Interviewer: The target is a bacterial MIP18 family-like domain-containing protein: MRTELNEVEKRVVEELKKVKDPETGSDIVSLGLVYGMTIEGSYAEIWVSFARRLNVCPFCKAIGWTMIDKITRDIVARLEAMGFRRIKVVESINPSIAYYGGEEEG

The starting binder is a nanobody: EVQLVESGGGLVQAGGSLRLSCAASGSISSEDLRGWYRQAPGKQRVVVASIDTDGSTEYSNSVKGRFTISRDNAKNTVYLQMNSLKPEDTAVYYCWLTLDNLKQYWGQGTQVTVSS

Where do they meet?

Designer: The binder's CDR3 runs along the target strand carrying Y35, G36, M37 and T38, and reaches the target's N-terminal loop and helix residue E9. Binder framework residues meet target E45 and W47 on a neighboring strand. Numbering is sequential along each chain, not an antibody scheme. All structures and binding effects here are computed, with no assay behind them.

Interviewer: The first trial is N101E. Which binds more tightly, the variant or the starting design?

Designer: The starting design, by prediction, so it remains the working design. Binder N101 rests against target L5, while the variant has no reliable placement. An added negative charge may be unwelcome near the target's acidic E4 and E9.

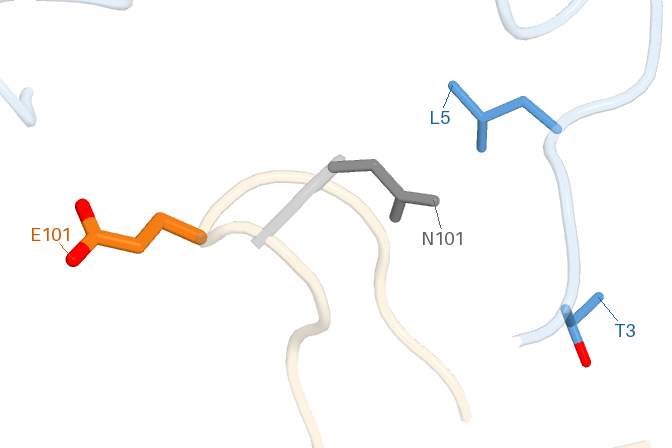
N101E near target T3 and L5, with the old side chain gray, the new one orange and target residues blue. Each close-up shows one of several predicted models, with close polar atoms joined by dashes; the discussion ignores those that don't recur across predictions.

Interviewer: Does binding rise after E58W/L99W?

Designer: No, it is predicted to fall. Binder E58 only grazes target R52, and binder L99 grazes target R2 and T3. With two bulky tryptophans, the model finds no dependable pose, and neither can be singled out.

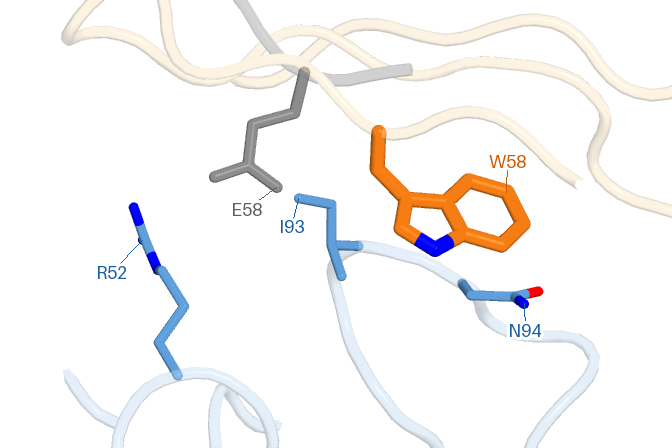
E58W beside target R52, I93 and N94.

Interviewer: Would L33R be worth keeping?

Designer: Yes, predicted binding improves, and it enters the working design. The CDR1 leucine makes no lasting contact. Arginine lies against target Y35 and hydrogen-bonds to its backbone, using both its long stem and polar tip. This apparently outweighs binder Y105 losing contact with target T3.

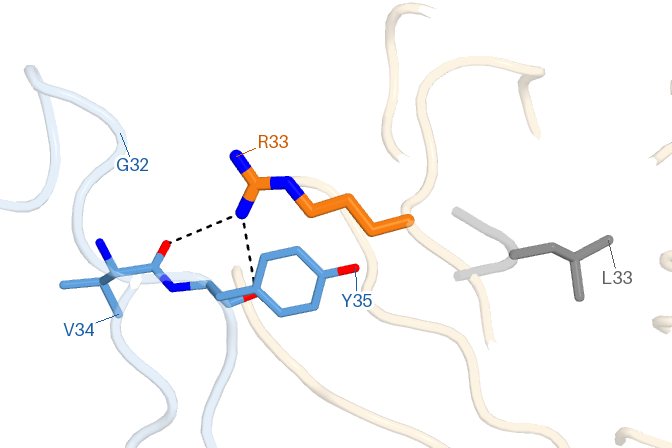
L33R with target G32, V34 and Y35.

Interviewer: Does E31D/L102M/Y105F improve the fit?

Designer: Yes, modelled binding improves, and all three are kept. Binder M102 retains leucine's contacts with target V29 and V34 and its backbone bond to target M37, while adding target V13 and G36. Flexible methionine plausibly fills this hydrophobic pocket better, though it isn't tested alone. Binder position 31 stays off the interface and 105 remains marginal, while binder W96 and T98 gain contacts with target Y35.

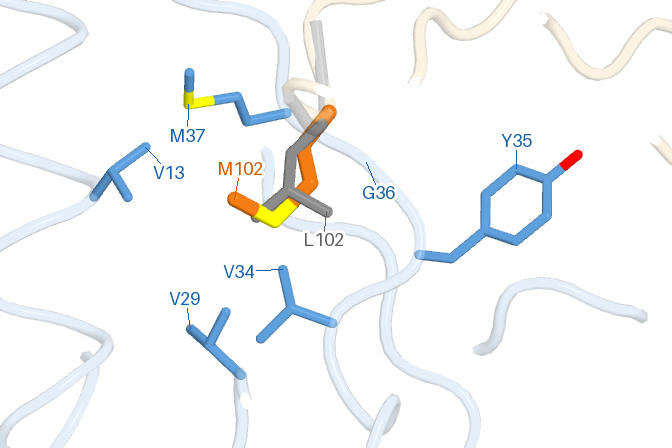
L102M among target V13, V29, V34, G36 and M37.

Interviewer: What does R33L/E58D/M102L do to binding?

Designer: It is predicted to weaken it. Binder D58 preserves the salt bridge that E58 now makes with target R52. However, binder L33 gives up target Y35, and binder L102 loses target V13, V29 and G36. Those two reversions are the likely cost.

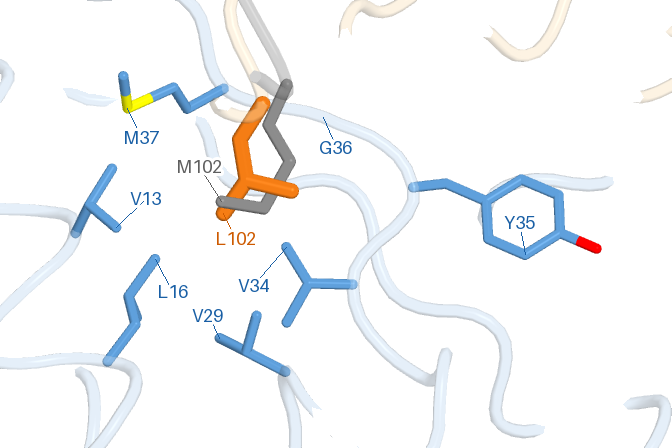
M102L among target V13, V29, V34, G36 and M37.

Interviewer: How does G26L/S27Y/T98N compare with the working design?

Designer: The working design is expected to bind far more tightly. Binder G26 and S27 only brush the target's N-terminus, and binder T98 sits against target Y35. The variant has no trustworthy pose, so I can't separate added CDR1 bulk from the change at 98.

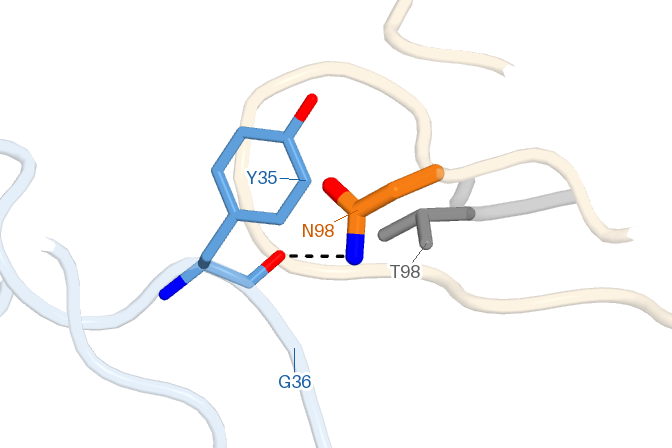
T98N beside target Y35 and G36.

Interviewer: Does binding go up with G26N/R33K/W96K?

Designer: No, it goes down in the model. Binder N26 gains contact with target M1, and the lysines still reach target Y35 and W47. But both hydrogen bonds from these positions to target Y35 vanish, as does the salt bridge from binder R45 to target E45. Lysine seems an incomplete replacement at one or both sites.

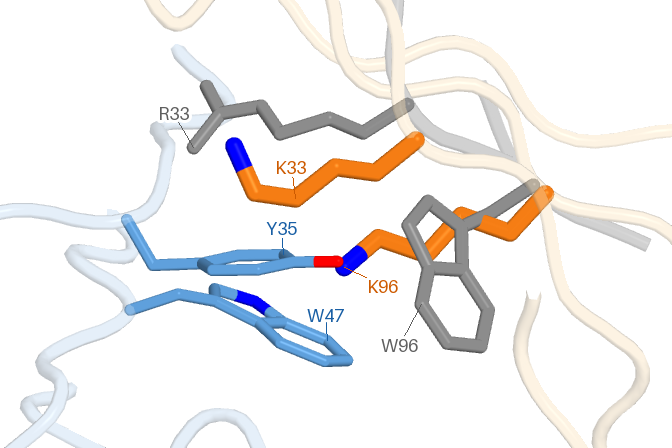
W96K/R33K with target Y35 and W47.

Interviewer: Is K103S worth adopting?

Designer: No, predicted binding declines sharply. Binder K103 lays its stem against target L5 and E9 and forms a salt bridge with the latter. Serine has neither the reach nor the charge, and no convincing pose emerges.

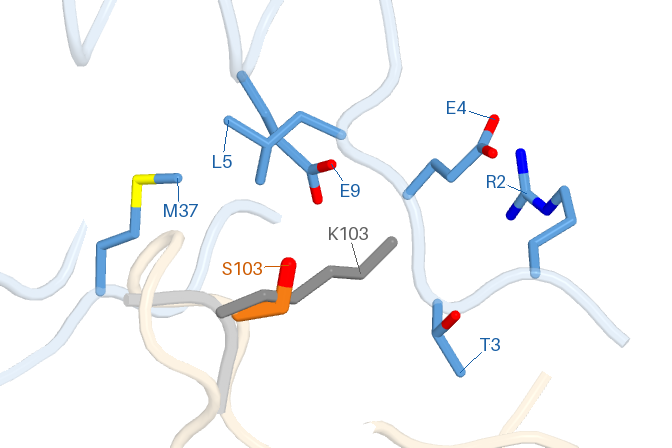
K103S near target L5, E9 and M37.

Interviewer: Does D32R improve complementarity?

Designer: No, computed binding is about unchanged, so it isn't kept. Binder D32 has no steady partner by now. Arginine contacts target Y35 and bonds to its backbone, but binder R33 and W96 lose their hydrogen bonds to that residue. It looks like an even trade.

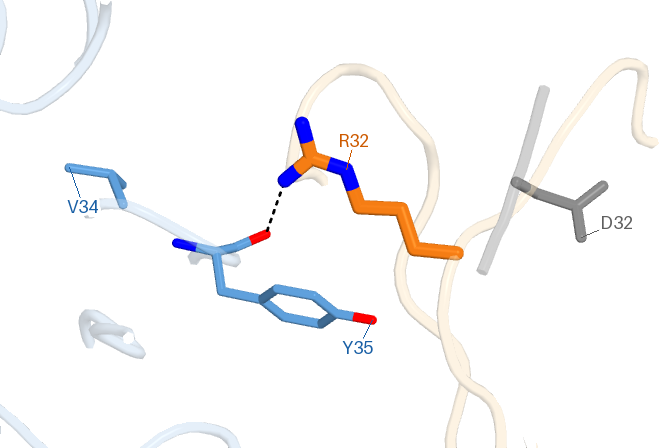
D32R beside target V34 and Y35.

Interviewer: What follows from E58A/Q104N/F105Y?

Designer: Weaker predicted binding. Binder N104 keeps glutamine's contacts along the target strand, and binder Y105 bonds to the backbone of target T3. But binder A58 cannot form the salt bridge to target R52, and the pose shifts, with binder R45 trading target E45 for E40. That rearrangement prevents blaming any one substitution.

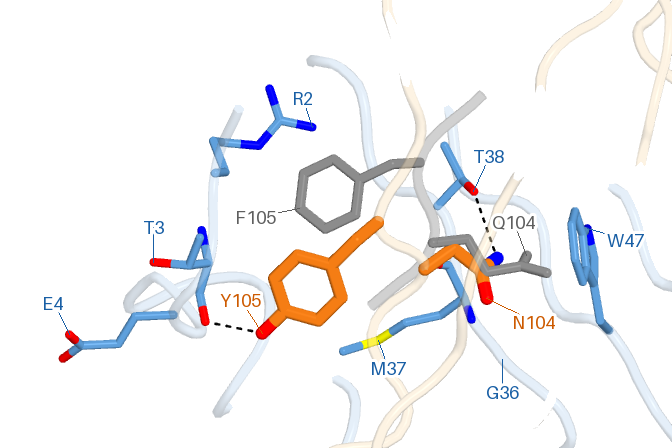
Q104N/F105Y with target T3, G36, M37, T38 and W47.

Interviewer: Which binds more tightly, W96I/Q104V or the working design?

Designer: The working design, by a wide predicted margin. Binder I96 still touches target W47 but cannot hydrogen-bond to target Y35. Binder V104 retains only target G36, losing glutamine's contacts with target M37, T38 and W47, including the backbone pairing. Shrinking both side chains may leave the core poorly supported.

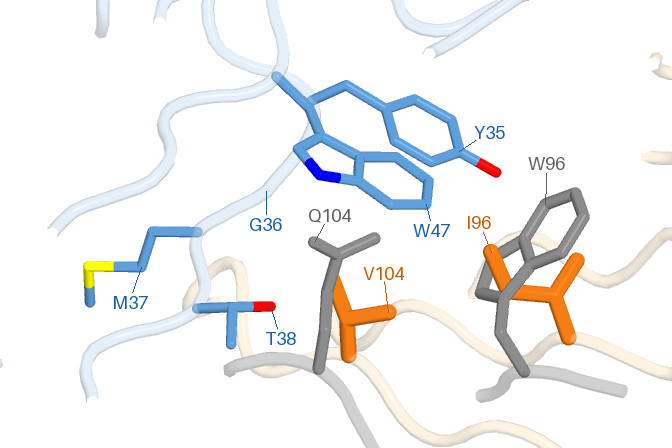
Q104V/W96I with target Y35, G36, M37, T38 and W47.

Interviewer: Does binding rise after D32R/E58F/T98I?

Designer: Yes, it rises in the prediction, and this becomes the working design. Binder F58 swaps the salt bridge to target R52 for contact with target I93 and N94. Binder I98 extends threonine's contact with target Y35 to G36 and W47. Binder R32 again takes over the backbone bond to target Y35. Since D32R alone was neutral, the new hydrophobic contacts probably help, and the binder's N-terminus also engages the target's.

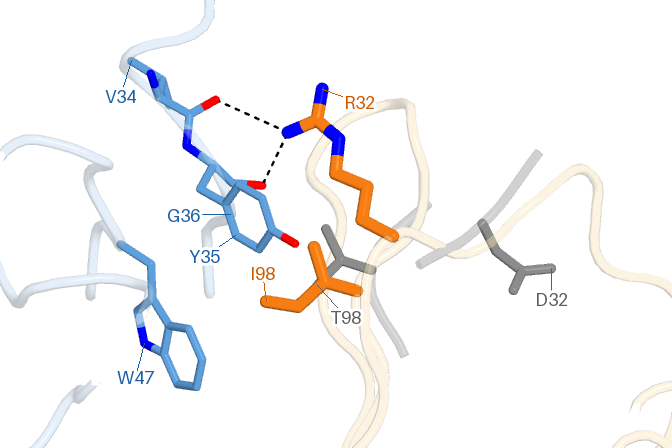
T98I/D32R with target V34, Y35, G36 and W47.

Interviewer: Would T53S/Q104I be worth keeping?

Designer: Yes, expected binding improves, and both carry forward. Binder position 53 makes no steady contact either way. Binder I104 gives up glutamine's hydrogen bond to target T38 but keeps the backbone pairing with target M37, and nestles against target G36, M37 and W47. Isoleucine favors strands and suits that nonpolar surface, making it the likelier contributor.

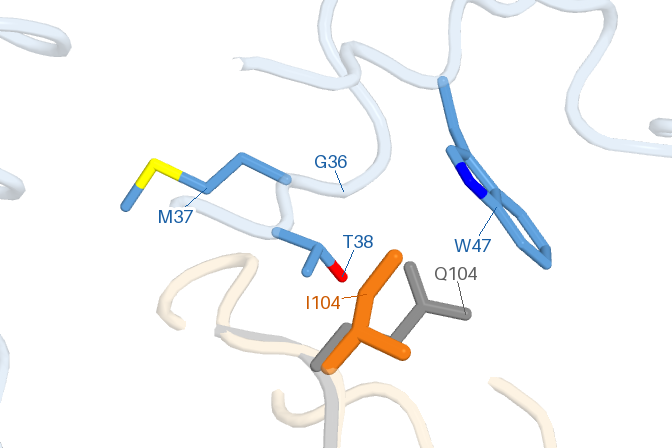
Q104I against target G36, M37, T38 and W47.

Interviewer: Does S50A/F58Y/I98T make a better interface?

Designer: No, modelled binding worsens greatly. Binder position 50 stays out of contact. Binder Y58 holds target I93 but loses N94, and binder T98 only skims target Y35, where isoleucine covered both Y35 and W47. Binder R33 also ends up near the like-charged target R52. Lost packing and repulsion could both contribute.

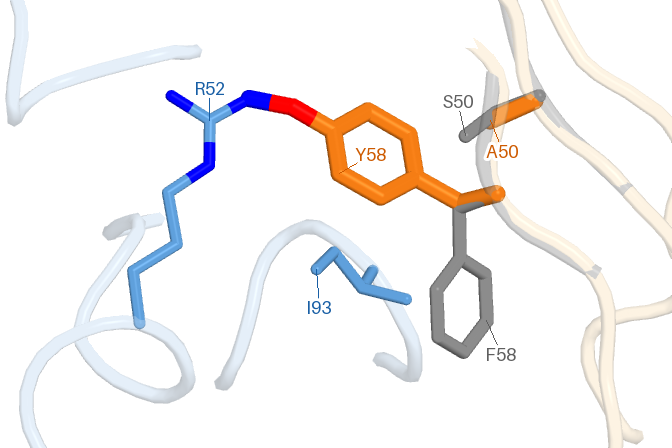
F58Y/S50A with target R52 and I93.

Interviewer: What is the effect of N101S/I104V?

Designer: Predicted binding becomes much weaker. Binder S101 keeps the hydrogen bond that asparagine now makes to the backbone of target T3, but loses target L5. Binder V104 has the same partners as isoleucine, with one carbon fewer. These modest contact changes don't fully explain so large a drop.

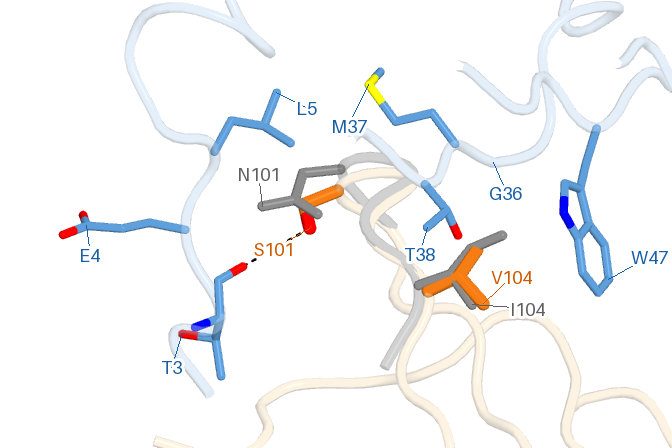
I104V/N101S with target T3, L5, G36, M37 and W47.

Interviewer: Compare K103S with the present working design. Which binds more tightly?

Designer: The working design, by far, according to the model. Binder K103 now also bonds to the backbones of target R2 and E4. Serine loses those bonds and the salt bridge to target E9, leaving glancing contacts. Binder F105 also slips off target M1 and T3, suggesting that lysine helps hold the target's N-terminal loop.

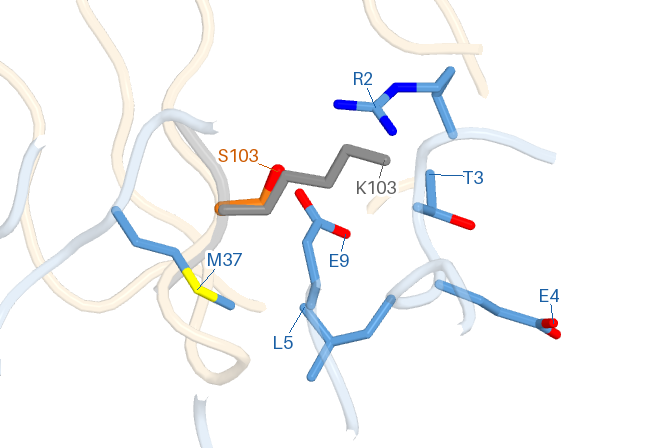
K103S with target R2, E4, L5 and E9.

Interviewer: Does binding increase with K103N?

Designer: No, the prediction is a steep fall. Asparagine keeps contact with target L5 but loses the salt bridge and both bonds to the target's backbone. A short, neutral polar group apparently cannot replace lysine's long, charged one.

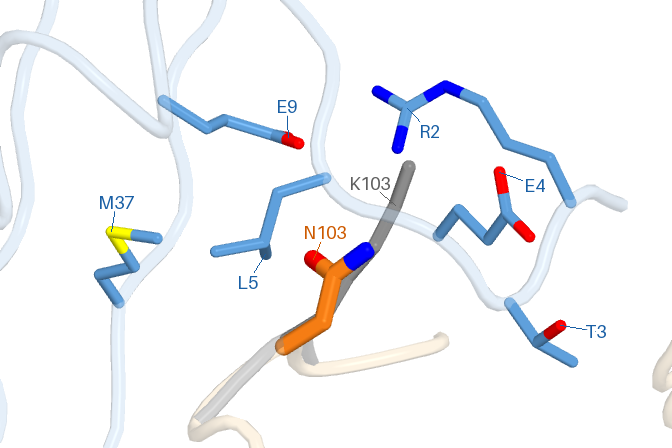
K103N with target R2, E4, L5 and E9.

Interviewer: Would K103E be worth adopting?

Designer: No, computed binding declines heavily, and no credible pose remains. Glutamate would put a negative charge where lysine pairs with target E9, probably turning attraction into repulsion.

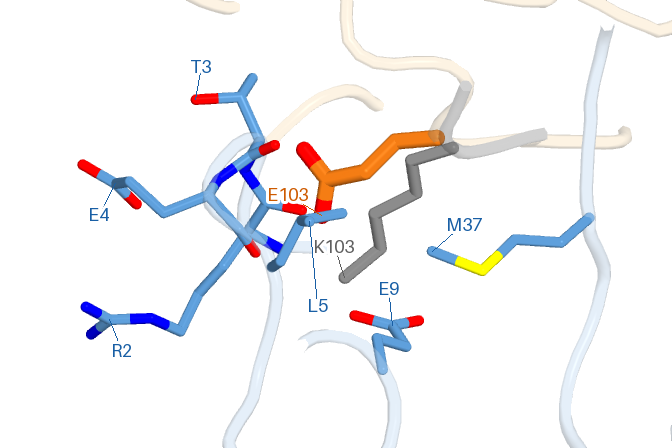
K103E near target R2, E4, L5 and E9.

Interviewer: Does N101V/I104H improve the fit?

Designer: No, predicted binding is far worse. Binder V101 touches target L5 but loses the bond to target T3. Binder H104 bonds to target T38 and still meets W47, yet loses contact with target G36 and M37, including the backbone pairing. Binder W106 loses target T38 and W47 too, so the ring may disturb the strand's seating.

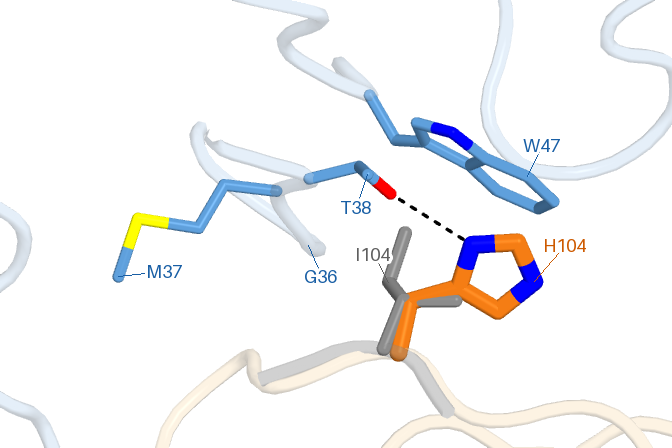
I104H with target G36, M37, T38 and W47.

Interviewer: Which design is best overall?

Designer: The one carrying E31D/D32R/L33R/T53S/E58F/T98I/L102M/Q104I/Y105F. It has a confidently modelled interface and is predicted to bind far better than the start: EVQLVESGGGLVQAGGSLRLSCAASGSISSDRRRGWYRQAPGKQRVVVASIDSDGSTFYSNSVKGRFTISRDNAKNTVYLQMNSLKPEDTAVYYCWLILDNMKIFWGQGTQVTVSS

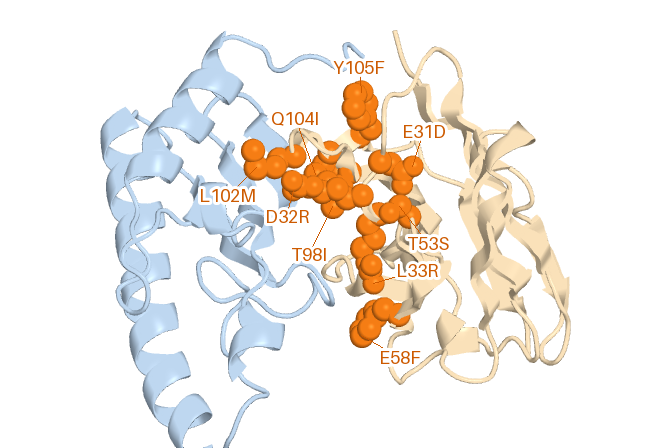
The final complex, with the target pale blue, the binder pale orange and side chains that differ from the start as orange spheres.

Interviewer: So what does this target want from a binder?

Designer: The predictions favor a CDR3 whose backbone pairs with target M37 through binder positions 102 and 104. They favor methionine at 102 for the pocket by target V13 and V34, and isoleucine at 98 and 104, with W96, around target W47. Binder arginine at 33, joined by another at 32, covers target Y35, while binder F58 meets target I93 and N94. Several of these preferences come from grouped substitutions, so individual credit is uncertain.

The clearest requirement is lysine at binder 103, facing target E9, with asparagine at binder 101 contacting target T3 and L5. The predictions argue against short, neutral or acidic replacements at 103 and against glutamate at 101. Less directly, they disfavor shrinking the hydrophobic side chains at 96, 98 and 104, or anything that breaks the backbone pairing with the target strand.